The target is a DUF4185 domain-containing protein from Bacteroidota, possibly a single domain of it.

Target sequence: MATNERGDAREIVFGGKVTTGNGDWTSIPTAAIRANGTDYVHYFNMRNWTGWITNYSGLYKSTDNGMTWAKCESVSFSSYSNFGQVGYFKKDGYVYMIGTETGRDSSAKLARFLESEMENQGNYEYWEGTTGKWVKGNENLATVIINDKVGELSFIYNEKHKKWIIAYFNSDRYNITMRTAEDITGPWSEPYELASGRDYPQLYGSFFHPLSIKGDNLYFTMSMWMPYNAFLMKVQLADMGSF

Starting nanobody, numbered sequentially along the chain: QVQLVESGGGLVQAGDSLRLSCAASGRTKGSNLMGWFRQALGKEREFVAVIVLSVGITYYTDSVKGRFTISRDNAKNTVYLQMNSLKPEDTAVYYCARSFPFGPFGFDSEEAYAYWGQGTQVTVSS

A model of the two together, with the target as the first chain:
């Protein structure tokens, strides 16, 4: 069985013939970030593919530029966490984290933390939109910032246009959906179809390239299961109306 | 807990048409693909066609493009394969399949599918 490129592919099988079920299996990466001199990968741990059951989400870290990876034991998200699948973006000394439950069926919620606090989950702050406040240490108070079915996601801040931009897979539309906002807390724009499964069979993931931070163009990789490639895509922001 | 029941197979002559049906029962959360695979005697099972249930987007293996049409009736939880201009090479057992909710496999791979029907034989004589 093929796995992600993160090097923990064989944790689900200790010797190959392990009975499937409620074991600790494959870790599937959802996002990566370098913070405070350390590389991190957020992942969820699959238990059962048929029922879509996960065990938890967490972090792996590397202090040797990705040559070896260790589990970061101080950060763990439950199988029902709103941050079982995430995106990261660094701005103004913070790491912003937009998350969903694992899979493609839940709405997105928002957290942030200082780069130095990447491994200190108790100091993560969650956006509580009903009060307009960042709340430390309690993810249950996080409120929805994007009310949609949000799958695999990536987001950036474009410095020229002073807007946050998110891209995510939407299963109902079978597309990569884009939204923008002046403030990361919202309001987020109406959905825009960035790429359609009609044009790109088997698409499932889209990740912004850092070139999208400046200027008038969005650059993103688009992952497609066949032909096992990621493609670098370019879209002009002016072509999206009053951007 | 998902059951798939194929029907519509049979013996026909080259150039004829057949319509296969696959009725699905049971609930799946997030399962958005249904499709058809086939297995000829002595060969590996191969992808034929798939439909994205939510939007009706379809994909086909090259050898059937223009001859086969997959369609759906979401109210009846049923998927159809209309097979026109049949050739002896189309002789196979046809299997209906329904995807896992999510997964790391492309829709043309057997590993993308959690549920399978028992199969229906299609035989095309020359």
């Amino acid at each position: 069985m093929a796995t992600n490129e993160r090097g923990d592919a064989r944790e689900i099988v200790f010797g190959g013939k392990v009975t499937t079920g409620n074991g600790d299996w494959t870790s599937i990466p959802t996002a990566a970030i370098r913070a405070n001199g350390t590389d991190y990968v957020h992942y969820f741990n699959m238990r059962n593919w048929t029922g879509w059951i996960t065990n938890y989400s967490g972090l792996y870290k590397s202090t040797d530029n990705g040559m070896t990876w260790a589990k970061c034991e101080s950060v763990s998200f439950s199988s029902y966490s709103n941050f079982g699948q995430v995106g990261y973006f660094k701005k103004d000394g913070y790491v912003y984290m937009i998350g969903t439950e694992t899979g493609r069926d839940s709405s997105a919620k928002l957290a942030r933390f200082l780069e130095s606090e990447m491994e200190n989950q108790g100091n993560y702050e969650y956006w509580e939109g009903t009060t307009g406040k960042w709340v430390k240490g309690n993810e249950n108070l996080a409120t929805v910032i994007i009310n949609d079915k949000v799958g695999e996601l990536s987001f950036i801040y474009n410095e020229k246009h002073k807007k946050w931009i998110i891209a995510y897979f939407n299963s109902d539309r079978y597309n990569i959906t884009m939204r923008t906002a002046e403030d990361i807390t919202g309001p987020w724009s109406e959905p825009y179809e960035l790429a359609s499964g009609r044009d790109y069979p088997q698409l499932y993931g889209s990740f912004f390239h850092p070139l999208s931070i400046k200027g008038d163009n969005l650059y993103f990789t688009m992952s497609m299961w066949m032909p096992y490639n990621a493609f670098l895509m370019k879209v002009q922001l002016a072509d999206m109306g009053s951007f | 807990q998902v059951q798939l029941v194929e029907s519509g197979g049979g013996l026909v002559q080259a150039g004829d048409s057949l319509r296969l049906s696959c009725a699905a029962s049971g609930r799946t959360k997030g399962s958005n693909l249904m499709g058809w695979f086939r297995q000829a005697l002595g060969k590996e099972r191969e992808f034929v066609a798939v439909i994205v249930l939510s939007v009706g987007i379809t994909y086909y293996t090259d050898s059937v493009k223009g001859r086969f049409t997959i369609s759906r009736d979401n109210a009846k939880n049923t998927v159809y394969l209309q097979m026109n201009s049949l050739k002896p090479e189309d002789t196979a057992v046809y299997y209906c399949a329904r995807s896992f909710p999510f997964g790391p496999f492309g829709f043309d791979s057997e590993e993308a599918y959690a549920y399978w029907g028992q199969g229906t034989q299609v035989t095309v004589s020359s």

All structures and binding outcomes here are predictions, with no experiments behind them.

## Trial 1: CDR2 and CDR3

The nanobody's first swaps were V to M at position 52, P to F at 104 and F to N at 107. V52 had rested against target Y174, P104 against target W49 and W225, and F107 against target P201 and Q202.

Predicted binding went sharply downward. No reliable pose emerged, so contacts could not explain why.

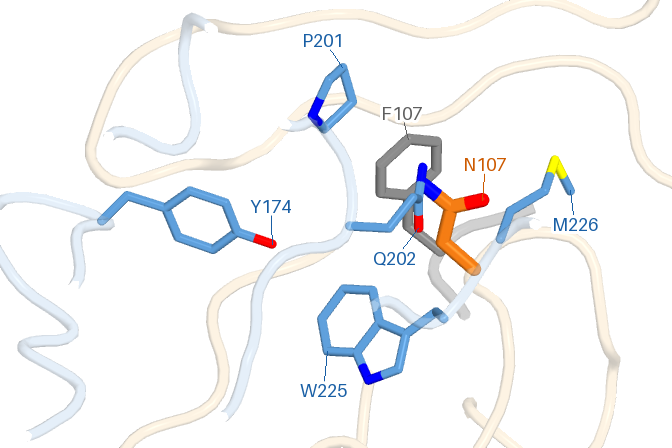
F to N at 107 near target Y174, P201 and Q202, with the old side chain gray, the new one orange and target residues blue. Dashes in these pictures mark polar contacts in a single prediction; the text counts only contacts that most of the models share.

## Trial 2: Positions 57, 104 and 106

Next came I to V at position 57, P to F at 104 and G to K at 106. I57 had leaned on target Y174 and R198, while G106 only grazed target Q202 and W225.

Modelled binding was greatly reduced, again without a dependable pose. Both trials shared F104, making its bulky ring a suspect, though it was never tested alone.

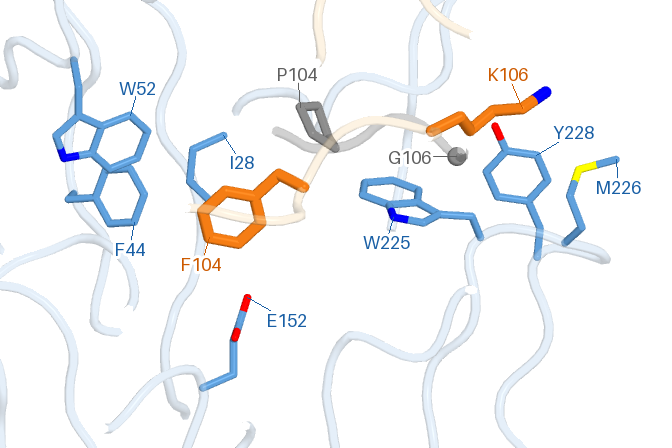
P to F at 104 and G to K at 106, with target W52, W225 and Y228.

## Trial 3: Neighbors in CDR3

This trial swapped G to R at position 106 and F to W at 107, both beside target Q202.

In silico, it looked like an upgrade and became the working design. R106 lay against target W225 and Y228, hydrogen-bonding to the latter, while W107 stayed on Q202. The binder's P104 left target W49 and gained a backbone hydrogen bond to W225. Arginine suits aromatic surfaces and plausibly filled space that glycine left empty, but the swaps share the credit.

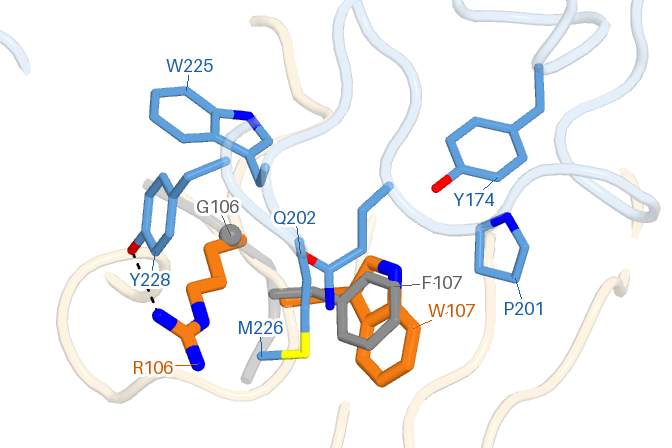
G to R at 106 and F to W at 107, with target Q202, W225 and Y228.

## Trial 4: The middle of CDR3

The swaps were F to Y at position 102, P to M at 104 and F to A at 105. F102 had nestled against target W52, G103, R104 and D105. P104 now touched target F169, Y174 and W225, and F105 touched target W49.

The variant was predicted to perform far worse than the working design and could not be placed reliably. Losing a stiff proline and a large ring together may have unsettled the loop.

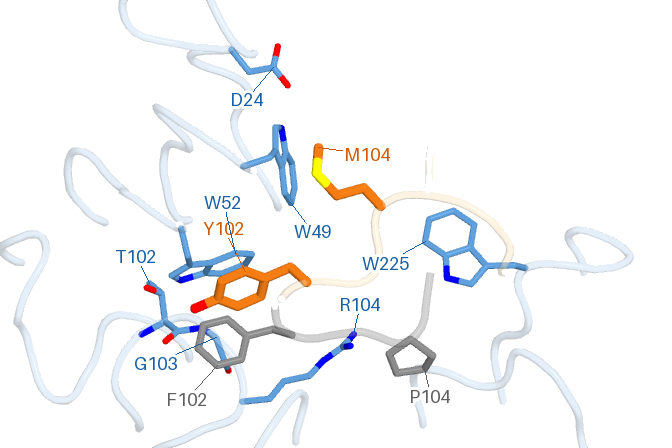
F to Y at 102 and P to M at 104, laid onto the earlier design's pose near target W49, W52 and R104.

## Trial 5: Positions 102 and 106

Here the swaps were F to S at position 102, facing target W52 and G103 to D105, and R to M at 106, facing target W225 and Y228.

In a word, the prediction was worse. S102 reached only W52, and M106 kept its aromatic neighbors but lost the hydrogen bond to Y228. Serine was probably too small to replace the ring, though either loss could have mattered.

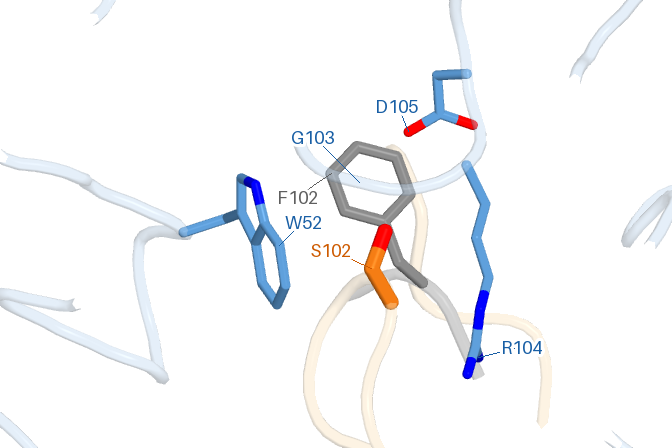
F to S at 102, with target W52, G103, R104 and D105.

## Trial 6: The phenylalanines of CDR3

This trial combined F to Y at position 100, F to Y at 102 and F to A at 105. F100 had covered target W49 and T50, F102 sat by target W52 and D105, and F105 by W49.

Predicted binding moved in neither direction, and the working design stayed. Y100 kept the same partners, Y102 hydrogen-bonded to D105, and A105 made only glancing contact. Gains and losses may have cancelled. Since Y102 and A105 were tolerated here, suspicion for trial 4 shifted to M104 in that setting.

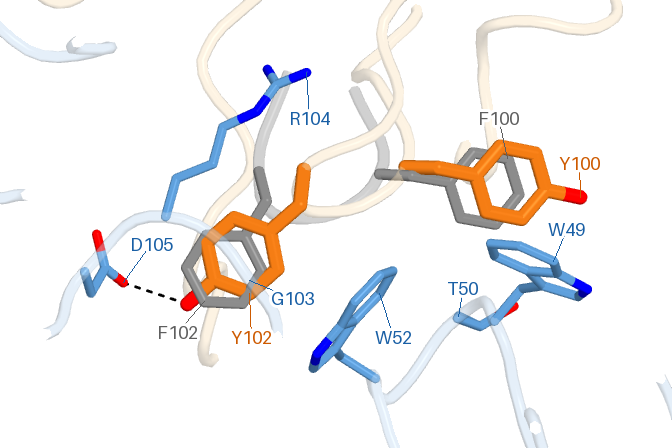
F to Y at both 100 and 102, with target W49, T50, W52 and D105.

## Trial 7: CDR1 joins CDR3

F to Y at position 102 and F to A at 105 returned, with L to E at 33. The phenylalanines had the same partners as before, and L33 had no steady hold on the target.

Modelled binding improved, making this the working design. Y102 kept the ring contacts and hydrogen-bonded to target D105, whose carboxylate suits a hydroxyl. A105 met target V18 and formed a backbone hydrogen bond to Q202. E33 merely brushed target Y174. The edge over trial 6 could reflect adding E33, keeping F100 or both.

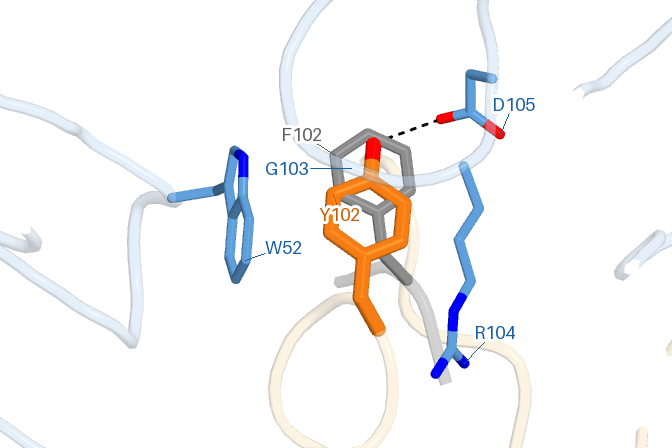
F to Y at 102, with target W52, G103, R104 and D105.

## Trial 8: Positions 30 and 100

The swaps were G to N at position 30, which skimmed target D105, and F to Y at 100, which lay on target T20, W49 and T50.

The computed result looked like a downgrade. N30 added no firm contact, Y100 lost T20, and the binder's K29 slipped off D105. Together with trial 6, this suggested that a hydroxyl at 100 offered little.

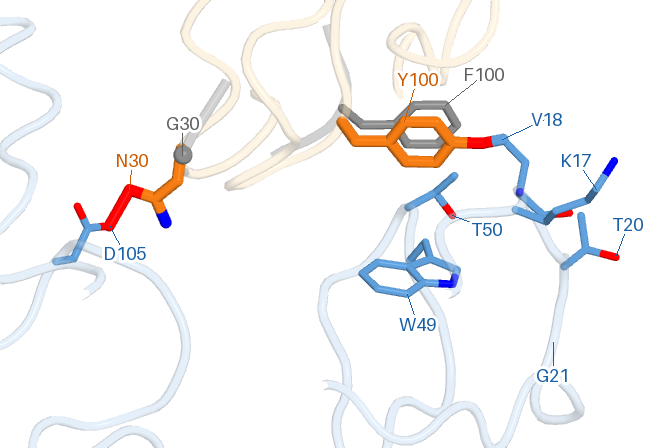
F to Y at 100 and G to N at 30, with target T20, W49, T50 and D105.

## Trial 9: Positions 55, 102 and 104

This variant carried V to S at position 55, Y to I at 102 and P to L at 104. V55 had touched target R173, Y174 and R198, Y102 spanned target W52 and G103 to D105, and P104 was back against target W49.

Its predicted binding fell short of the working design's. S55 made only faint contact, I102 lost G103 and D105, and L104 still met W49. Smaller side chains at 55 and 102 probably loosened the fit.

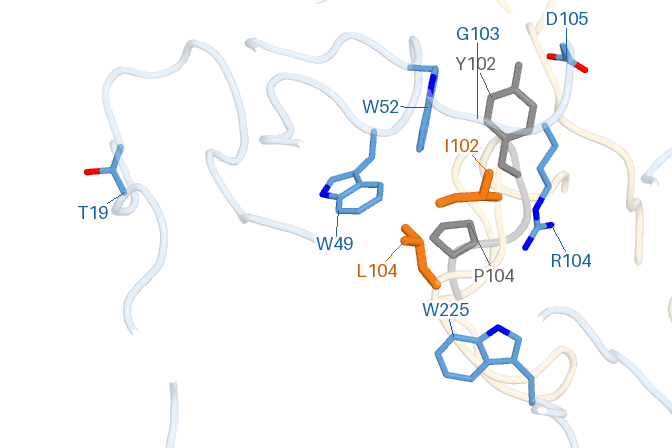
Y to I at 102 and P to L at 104, with target W49, W52, R104 and D105.

## Trial 10: Positions 57, 101 and 102

Next were I to L at position 57, P to T at 101 and Y to F at 102. I57 had contacted target Y174, G197 and R198, P101 sat on target T50 and W52, and Y102 bonded to target D105.

The prediction, in short, was worse. L57 lost G197, T101 lost T50, and F102 lost G103 and D105. The missing hydroxyl was a plausible cause, but every swap gave something up.

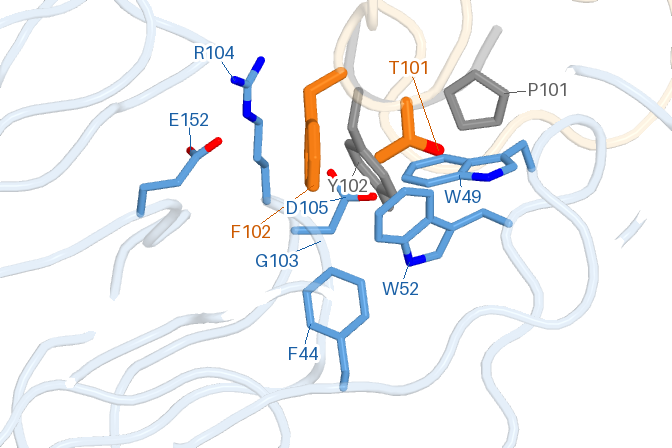
Y to F at 102 and P to T at 101, with target W52, R104 and D105.

## Trial 11: Along CDR3

The swaps were G to L at position 103, P to M at 104 and E to A at 111. G103's backbone had hydrogen-bonded to target W225, P104 touched target W49, and E111 grazed target V18.

Predicted binding went upward, giving a new working design. M104 reached target I28, W49 and W52, while L103 made only light contact and A111 none that lasted. Flexible, greasy methionine seemed to suit this hydrophobic patch. It had also appeared in trial 4, so any benefit probably depended on the surrounding residues.

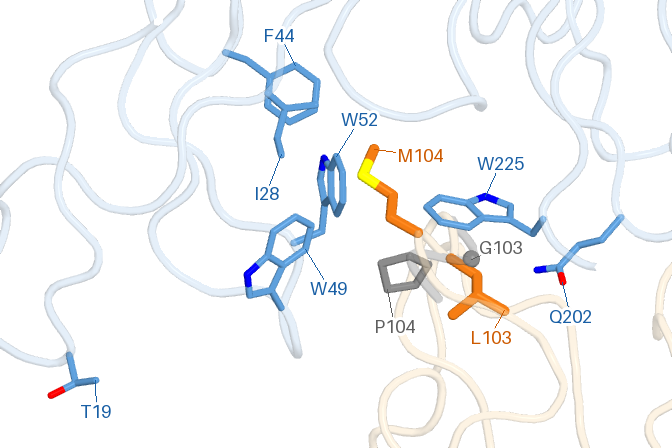
P to M at 104 and G to L at 103, with target I28, W49, W52 and W225.

## Trial 12: Three small residues

This trial made G to K at position 30, P to A at 101 and A to S at 105. G30 had hovered near target D105, P101 rested on target T50 and W52, and A105's backbone bonded to target Q202.

Modelled binding was reduced. K30 formed no salt bridge, S105 kept the backbone bond, and A101 only skimmed its partners. As in trial 10, removing proline may have cost both contact and loop stiffness.

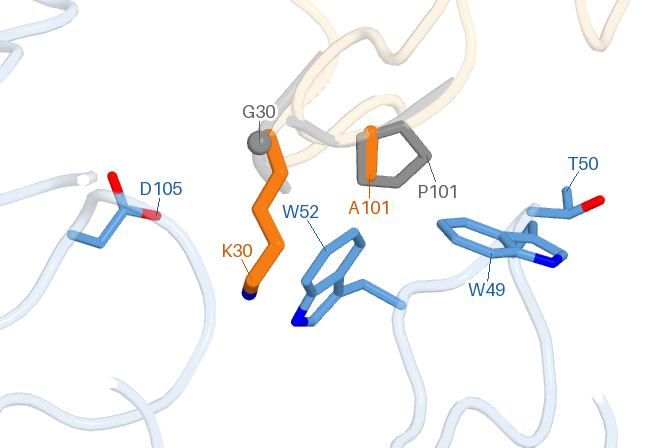
P to A at 101 and G to K at 30, with target T50, W52 and D105.

## Trial 13: CDR1 and CDR2

The swaps were G to P at position 30, I to L at 57 and Y to V at 59. G30 had been near target D105, I57 on target Y174, G197 and R198, and Y59 on target M226.

In silico, this was a large downgrade. L57 kept only Y174, and V59 lost steady contact. P30 settled against D105, but the binder's Y102 lost its hold there. Weakening both CDR2 and CDR3 contacts probably outweighed the scattered gains elsewhere.

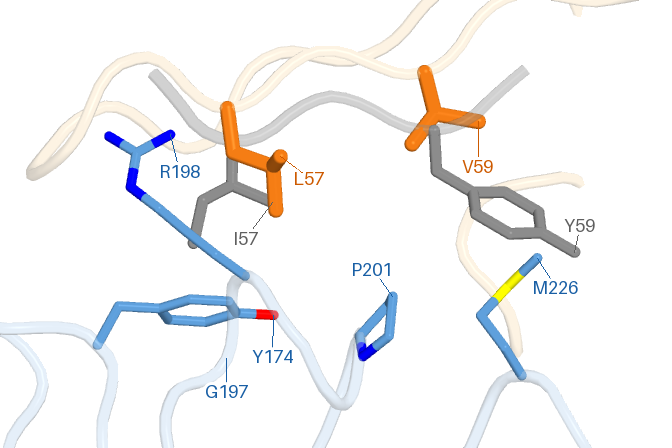
I to L at 57 and Y to V at 59, with target Y174, G197, R198 and M226.

## Trial 14: Three hydroxyls

Here came S to K at position 54, Y to F at 59 and Y to F at 115. S54 had touched target D172 and hydrogen-bonded to target S171's backbone. Y59 met target M226, and Y115 target T50.

The variant was predicted to perform on par with the working design, which was kept. K54 formed a salt bridge with D172 but approached the like charge of target K149, and the S171 bonds from binder positions 32 and 54 disappeared. These effects may have balanced. Both phenylalanines kept their partners, suggesting those hydroxyls were dispensable.

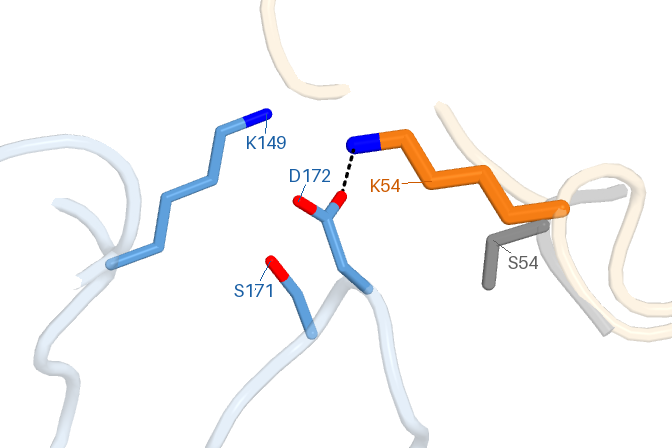
S to K at 54, with target K149, S171 and D172.

## Trial 15: Positions 54, 101 and 102

The swaps were S to N at position 54, P to L at 101 and Y to S at 102. S54 had held target S171 and D172, P101 target T50 and W52, and Y102 target W52 and G103 to D105.

Put briefly, the prediction was far worse. With no trustworthy pose, the cause stayed uncertain, although earlier variants lacking proline at 101 or a ring at 102 had also slipped.

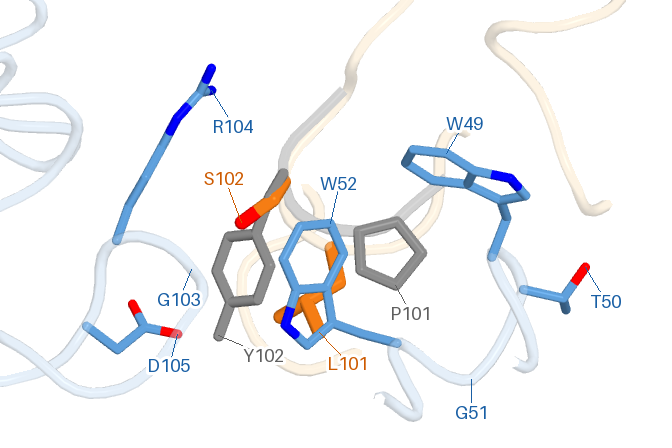
Y to S at 102 and P to L at 101, with target T50, W52 and D105.

## What the target wants

The best design came from trial 11 and carried the swaps of trials 3, 7 and 11. Its predicted binding was far better than the starting nanobody's, with a confidently modelled interface.

Final sequence: QVQLVESGGGLVQAGDSLRLSCAASGRTKGSNEMGWFRQALGKEREFVAVIVLSVGITYYTDSVKGRFTISRDNAKNTVYLQMNSLKPEDTAVYYCARSFPYLMARWDSEAAYAYWGQGTQVTVSS

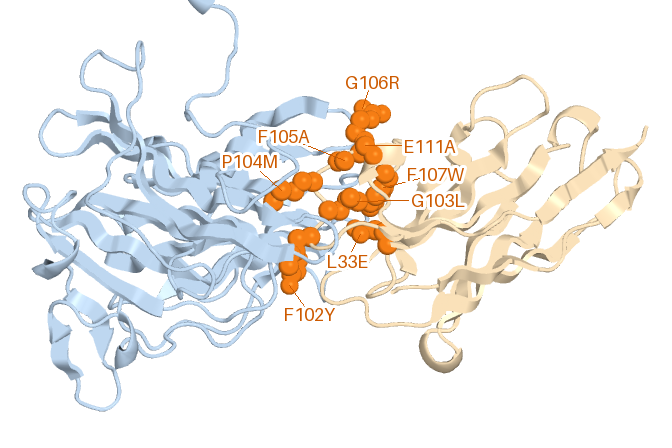
The final complex, with the target pale blue, the binder pale orange and side chains that differ from the start as orange spheres.

Swaps always came in groups, so individual preferences remain inferences. In the binder's CDR3, the predictions favor F100 and P101 against target W49, T50 and W52, and a tyrosine at 102 to bond with target D105. They favor methionine at 104, alongside L103 and A111, to reach target I28, W49 and W52. A small residue suffices at 105, followed by a long arginine at 106 against target W225 and Y228 and a tryptophan at 107 against target Y174 and Q202.

In CDR2, the predictions favor branched, hydrophobic V52, V55 and I57 around target Y174, and an aromatic ring at 59 against target M226. The binder's N32 and S54 supply hydrogen bonds to target S171's backbone.

They argue against replacing G30 or P101, removing the ring at 102, putting phenylalanine at 104 or trimming CDR2's hydrophobic side chains. A new salt bridge to target D172 is no sure gain with K149 so close.